Target, the surface-adhesin protein E-like domain-containing protein of Acinetobacter: MLSRILLGFLCVLWGGSAFAEWTFVNANYDRSQYVYVDFDRVRMLDTSRNEVEYWVKYLIKSDKEKDGLELGDYSLALYRVGCDNEVYSIHSSANFKKNGSLLSSQDYATSQTRPLIPNTAVDYTAEMVCHVLPQRQKVDRLEQLARRIATGEYK

Starting design, a 91-residue minibinder: MSNLTPEEIEEFIEEAMGMSKDELREAAEEAAREGNIQKVVNWVVAIIVYMETVEEMEARGDDPKLVLDLYKQIYERIDVLIDVAEMILAQ

Structure prediction before any mutation:
Amino acid sequence: MLSRILLGFLCVLWGGSAFAEWTFVNANYDRSQYVYVDFDRVRMLDTSRNEVEYWVKYLIKSDKEKDGLELGDYSLALYRVGCDNEVYSIHSSANFKKNGSLLSSQDYATSQTRPLIPNTAVDYTAEMVCHVLPQRQKVDRLEQLARRIATGEYK
Amino acid sequence: MSNLTPEEIEEFIEEAMGMSKDELREAAEEAAREGNIQKVVNWVVAIIVYMETVEEMEARGDDPKLVLDLYKQIYERIDVLIDVAEMILAQ
């Protein structure tokens, strides 16, 4: 009974919810913004330099207007991160009303590389993308191996 | 995979996280040598359940440094359990 329950449970969970489009990663210090990463859109740009590119979403949680953004509005930012040397650059950003209407956008044609500063939102997103996300596939492998040793179905 | 109660799962989590990764490897290899395959499976279930718990902590906005440290500890143990499971299957 429990093995059937666990197998059914794992199939539903892993098949239906492995990574959502936007995954919550952190909130900034005063919780005025929630920070999300789209793990389905992480791109390896340079394997030899361990360089990745990904989108971060900043959801406004404060009712104080700042730069035209109100509660429920959001920003998207495109980052490139050097995972080994702990640097980043921003290549695009855009601001949206909560209904999805574009308010502004900016491309950073001359973006400069900057160090990842501890305990910043970018640093947390980089840690997730560089060191946690690459290991996620091991969970699926472990589950498959565990099923095989538990049931003896594959040799 | 197993007939574990929530209390039993908690006990296996405490074992898997309380041992170092090297201690867990020794214990899992010993269980495998003894033919106690279910014990290895129980640690796998426990680690996966604990990872889901850490994901919930992350969603609540708990201390992000703690959350990242827990993920790293969990993945170290996942590496160990993969190695032991592969060893069992190679026999």

The site was mainly a helical stretch of the target from Y124 to A150, where hydrophobic residues such as M128, V132, L142, L145 and I149 lay among the charged E127, K138 and R141. The binder's fourth helix ran along this stretch, with its third helix alongside. All the structures were computed, and every effect on binding was judged from a prediction model's assessment of the interface, with nothing measured. Each design was made from and compared with the best one so far, the baseline.

The first design combined K72→R and L81→R in helix 4. K72 had formed a salt bridge with the target's E127, and L81 had rested against its L142. The pair was predicted to destabilize the complex severely and was dropped. The binder could not be placed reliably, so there were no new contacts to read. A charge beside hydrophobic L142 seems a likelier culprit than the conservative change at 72, but neither was tested alone.

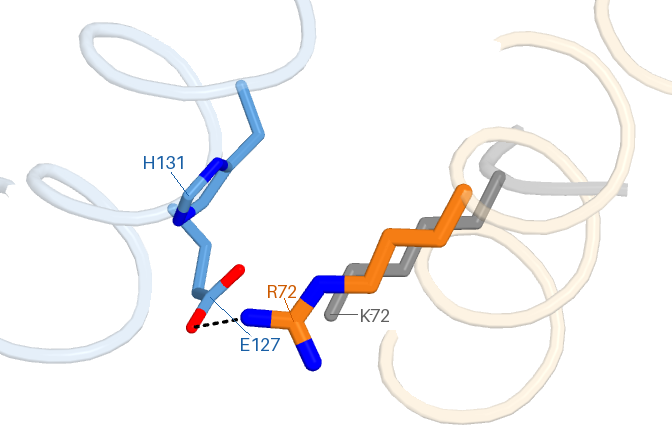
The binder's K72→R near target E127 and H131, with the old side chain in gray, the new one in orange and target residues in blue. Each close-up shows one of several predicted models, with close polar atoms joined by dashes; a bond that most other predictions lack is treated as absent in the text.

E58→Q changed a helix 3 glutamate that had only grazed the target's F24, V25 and M128. Predicted affinity rose sharply, and this design became the baseline. Q58 lay against target T23 and hydrogen-bonded to the backbone of F24, in a strand. Glutamine has the same reach as glutamate, but its neutral amide can donate a hydrogen bond and costs less to remove from water, which probably suited an approach to the target's main chain.

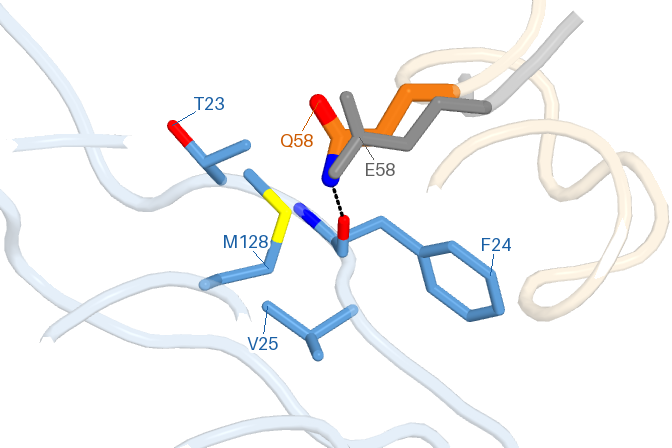
E58→Q beside the target's T23, F24, V25 and M128.

L68→F and L89→Y put aromatic rings toward opposite ends of helix 4. In the baseline, L68 touched target E127, while L89 touched R148, I149 and Y154. The calculation strongly disfavored the pair. F68 met the target's F39, M128 and V132, and Y89 kept R148 and Y154 but left I149. The binder shifted, losing the Q58 hydrogen bond and the contact of its P64 with target Y124. The added bulk may have displaced the helix, though either ring could have been responsible.

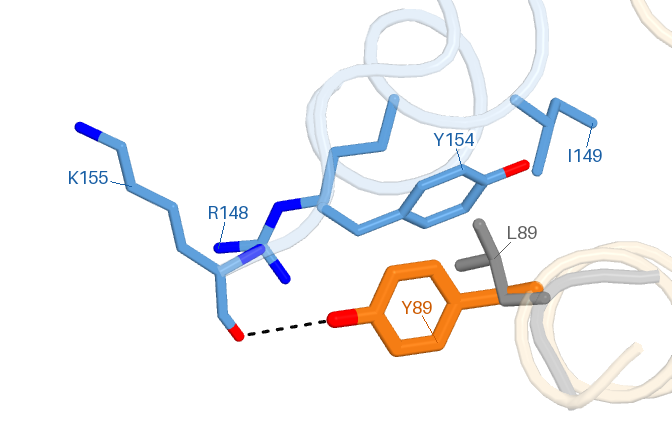
L89→Y with target R148, I149, Y154 and K155, the old binder superimposed on the new pose.

The next design paired V41→F in helix 3 with I78→R in helix 4. V41 had sat against target I149 and A150, and I78 against K138 and L142. It was predicted to bind far worse. F41 added target A146 and R78 hydrogen-bonded to Q135, but the binder moved, and its I37, Y75 and L81 lost their contacts with I149, V139 and L142, respectively. The new interactions apparently did not repay the disturbance to hydrophobic packing.

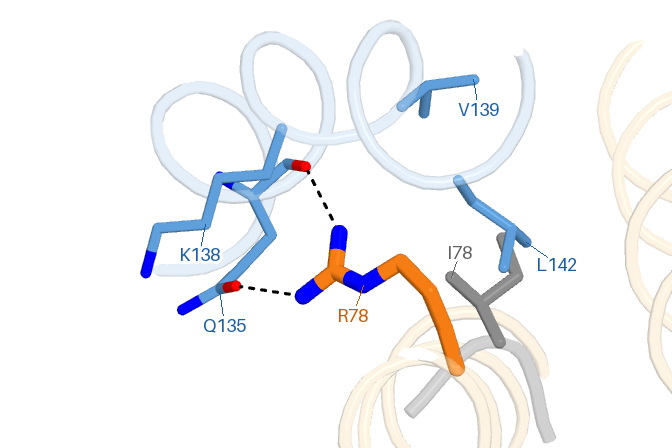
I78→R among the target's Q135, K138, V139 and L142.

I37→L and E52→M both lay in helix 3, where I37 touched target I149 and E52 had no consistent partner. Predicted affinity was essentially unchanged, and the baseline stayed. L37 still met I149, and M52 found nothing lasting to touch, as one might expect of an isomer swap and a substitution outside the contact surface.

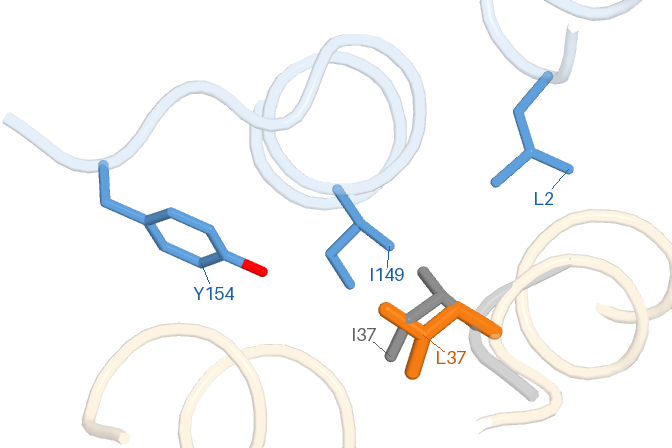
I37→L with the target's L2, I149 and Y154.

I82→M replaced a helix 4 residue nestled among target K138, L142 and L145. The calculation had no real preference. Methionine kept those neighbors and reached R141, while the binder's Y75, I78 and L81 lost contact with V139, K138 and L142. The flexible chain seems to have redistributed the packing without improving it.

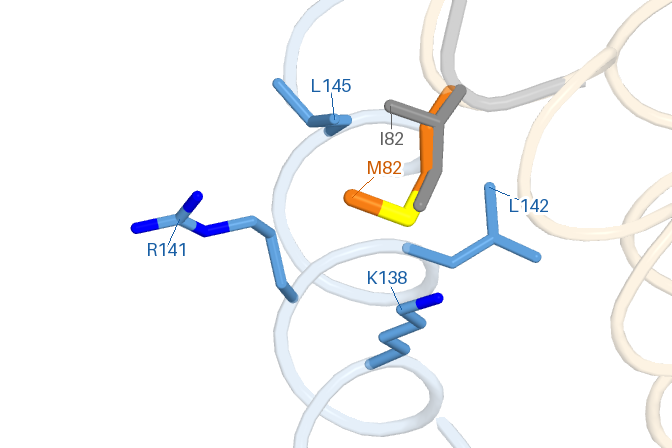
I82→M amid target K138, R141, L142 and L145.

E52→R came with Y75→F. E52 had been free of the target, whereas Y75, midway along helix 4, lay against its Q135, R136 and V139. The design was predicted to bind about as well as the baseline and was not kept. R52 hydrogen-bonded to the backbone of target G16, and F75 held the tyrosine's contacts and added K138. Unless the two effects canceled, the hydroxyl at 75 was dispensable.

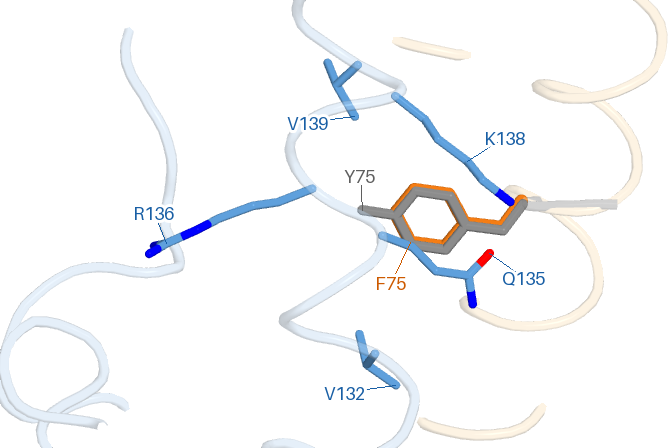
Y75→F with target V132, Q135, R136, K138 and V139.

Y75→D exchanged that same ring, lying across target Q135, R136 and V139, for a short carboxylate. The modelled interface deteriorated badly. D75 formed a salt bridge with target K138 but gave up the ring's contacts. An ion pair that must compete with water was probably a poor substitute for a broad surface covering valine and the aliphatic parts of polar side chains.

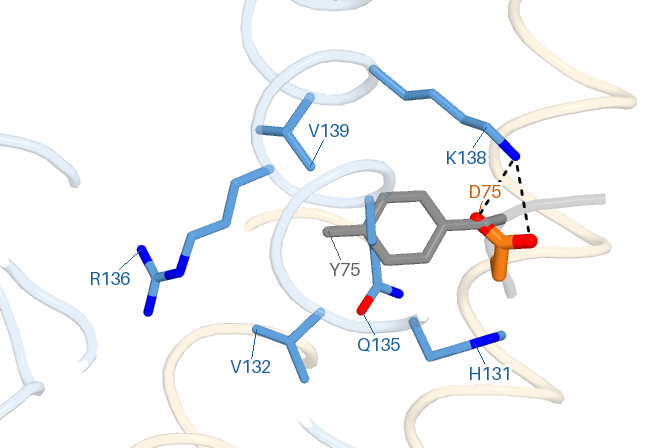
Y75→D with target H131, V132, Q135, R136, K138 and V139.

S2→E altered a binder loop residue with no regular hold on the target, and I37→K altered the neighbor of target I149. Together they left predicted affinity about level, and neither was retained. E2 stayed unengaged, while K37 kept I149 and hydrogen-bonded to target Y154. Elsewhere, the binder's V41 and Y75 parted from A150 and R136. Lysine's methylenes could plausibly stand in for isoleucine while its charge remained exposed.

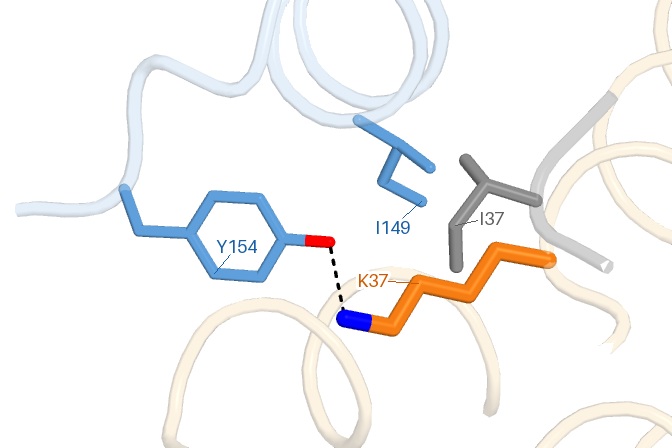
I37→K next to the target's I149 and Y154.

I82→W and L89→Y enlarged two helix 4 residues, the former in contact with target K138, L142 and L145, the latter with R148, I149 and Y154. Predicted affinity fell steeply. W82 added R141, and Y89 spread over the target's E153 to K155 loop, making a main-chain hydrogen bond with K155. However, the binder's E86 lost its salt bridge to R141, and Y75 and L81 came away from V139 and L142. Crowding is a reasonable guess, although it cannot be assigned to either ring.

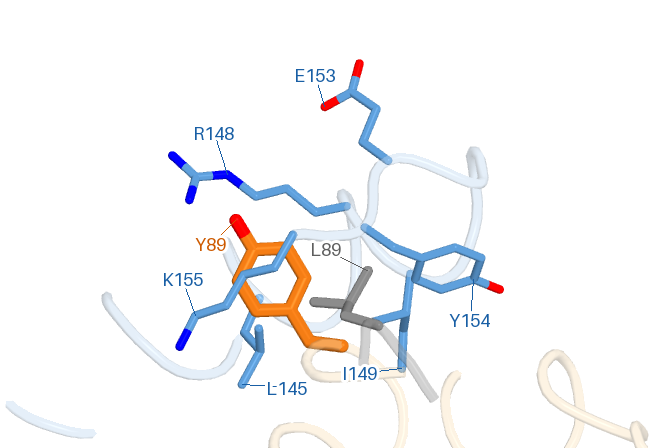
L89→Y with target L145, R148, I149, E153, Y154 and K155.

Y71→R replaced a helix 4 ring that had covered target M128 and V132. This was predicted to destabilize the complex greatly. R71 kept V132 and hydrogen-bonded to Q135 but left M128. The binder settled differently, without the bond from Q58 to target F24 or the contact from P64 to Y124. The tyrosine had likely helped seat the helix on this hydrophobic patch, a job ill suited to a flexible, charged chain.

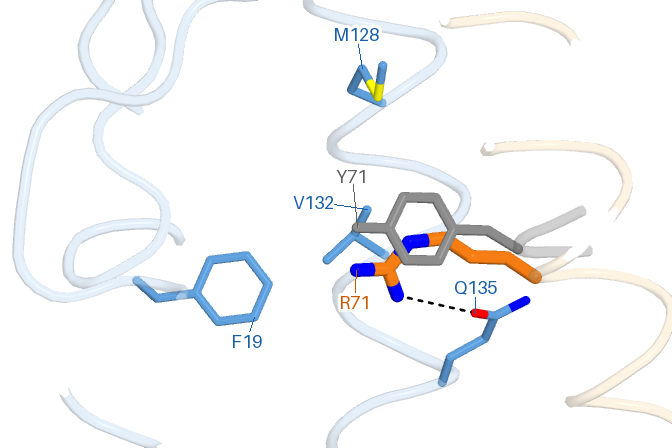
Y71→R near the target's F19, M128, V132 and Q135.

E55→D shortened a helix 3 side chain that had just brushed target A18. The design was predicted to bind worse, even though D55 formed a salt bridge with target R136. The binder's Y75 lost V139, but so it had with I82→M at no evident cost, and the contacts do not really explain the result. Aspartate's lower helix propensity may have contributed.

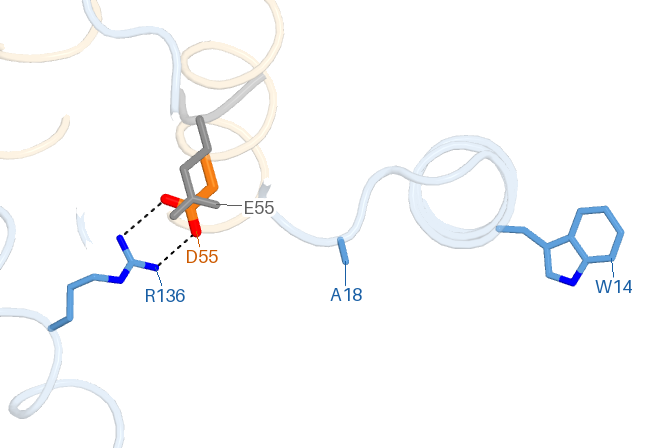
E55→D with target W14, A18 and R136.

D79→Q neutralized the helix 4 residue that had been salt-bridged to target K138. The modelled interface neither improved nor deteriorated appreciably, so aspartate stayed. Q79 hydrogen-bonded to the same lysine, suggesting that a polar partner was enough here.

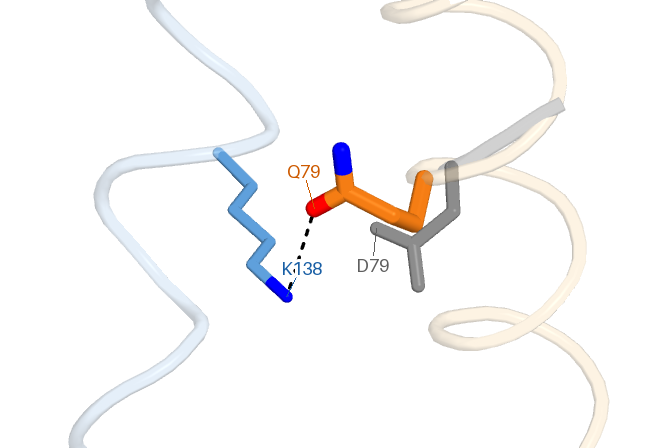
D79→Q beside the target's K138.

I37→H and L68→I changed the residues touching target I149 and E127, at opposite ends of the site. The calculation favored this design, which became the baseline with Q58 still in place. H37 kept I149 and hydrogen-bonded to target Y154, while I68 contacted Y124 and M128 as well as E127. The binder's L89 gained L145, and V41 lost A150. Since K37 had also bonded to Y154 without a net gain, a better fit at 68 is a tempting explanation, but the two substitutions were never separated.

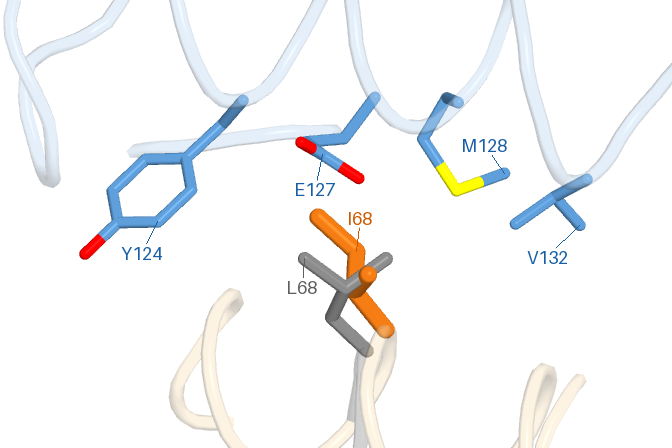
L68→I among target Y124, E127, M128 and V132.

L89→Q put an amide near the end of helix 4, where leucine now touched target L145, R148, I149 and Y154. Predicted affinity hardly moved, and leucine was retained. Q89 kept only Y154, while the binder's V41 regained A150 and L81 lost L142. The leucine's packing at this rim of the interface probably contributed little.

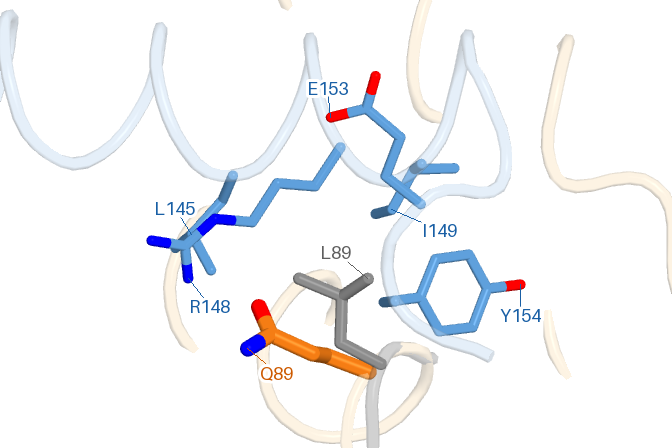
L89→Q with target L145, R148, I149, E153 and Y154.

Y75→I and A85→W shrank one helix 4 side chain and enlarged another. Y75 had spanned target Q135, R136, K138 and V139, and A85 had faced L145. The combination was predicted to bind much worse. I75 touched only V132 and Q135, W85 extended to A146 and I149, and the binder's L81 lost L142. Harm from losing the ring would agree with Y75→D, though tryptophan in an alanine's space could also have hurt.

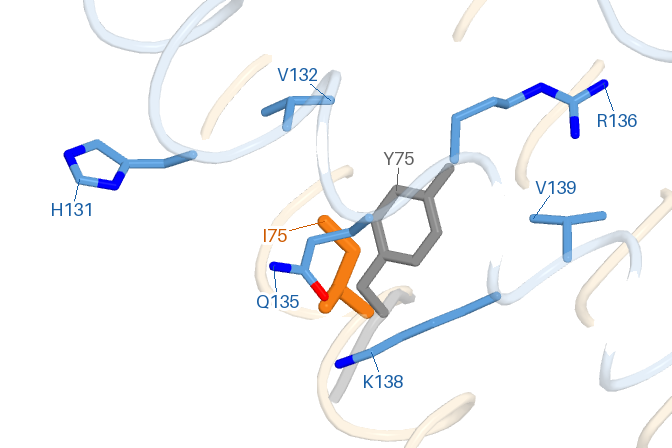
Y75→I with target H131, V132, Q135, R136, K138 and V139.

The best design overall carried I37→H, E58→Q and L68→I. It was predicted to bind far better than the start, and its interface was modelled with confidence.

Its sequence: MSNLTPEEIEEFIEEAMGMSKDELREAAEEAAREGNHQKVVNWVVAIIVYMETVEEMQARGDDPKLVIDLYKQIYERIDVLIDVAEMILAQ

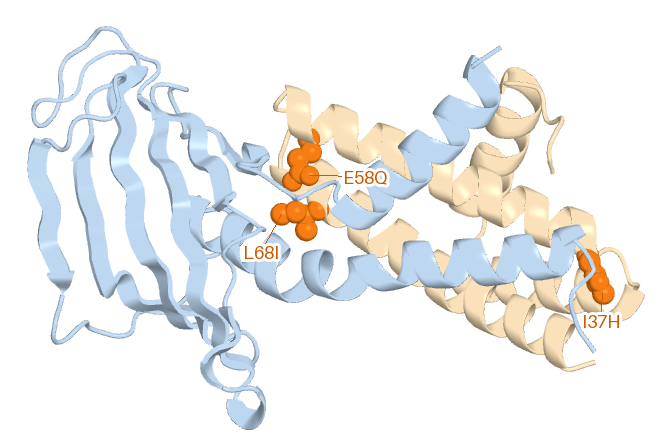
The whole final complex, with the target in pale blue, the binder in pale orange and the side chains that differ from the start as orange spheres.

Against this target, the predictions favored a long helix with closely fitted hydrophobic side chains. On the binder, that meant aromatic rings at 71, over target M128 and V132, and at 75, over Q135 to V139, where phenylalanine appeared to serve as well as tyrosine. Aliphatic residues at binder positions 41, 44, 78, 81, 82 and 85 covered the target's L142 to I149 surface. The clearest single preference was a neutral amide at 58, able to hydrogen-bond to the backbone of target F24. Histidine at 37 and isoleucine at 68 were favored as a pair. The binder's K72, D79 and E86 complemented target E127, K138 and R141, although glutamine sufficed at 79, and positions 2, 37, 52 and 89 allowed some latitude.

The predictions argued against trading the rings at 71 or 75 for charged residues, and against shortening E55 to aspartate. They also disfavored designs with arginine at 78 or 81, or with large aromatics at 41, 68, 82, 85 or 89, though each of those was tested only alongside another substitution. Where the existing packing or the binder's seating was disturbed, an added hydrogen bond or salt bridge was often not enough to preserve predicted affinity.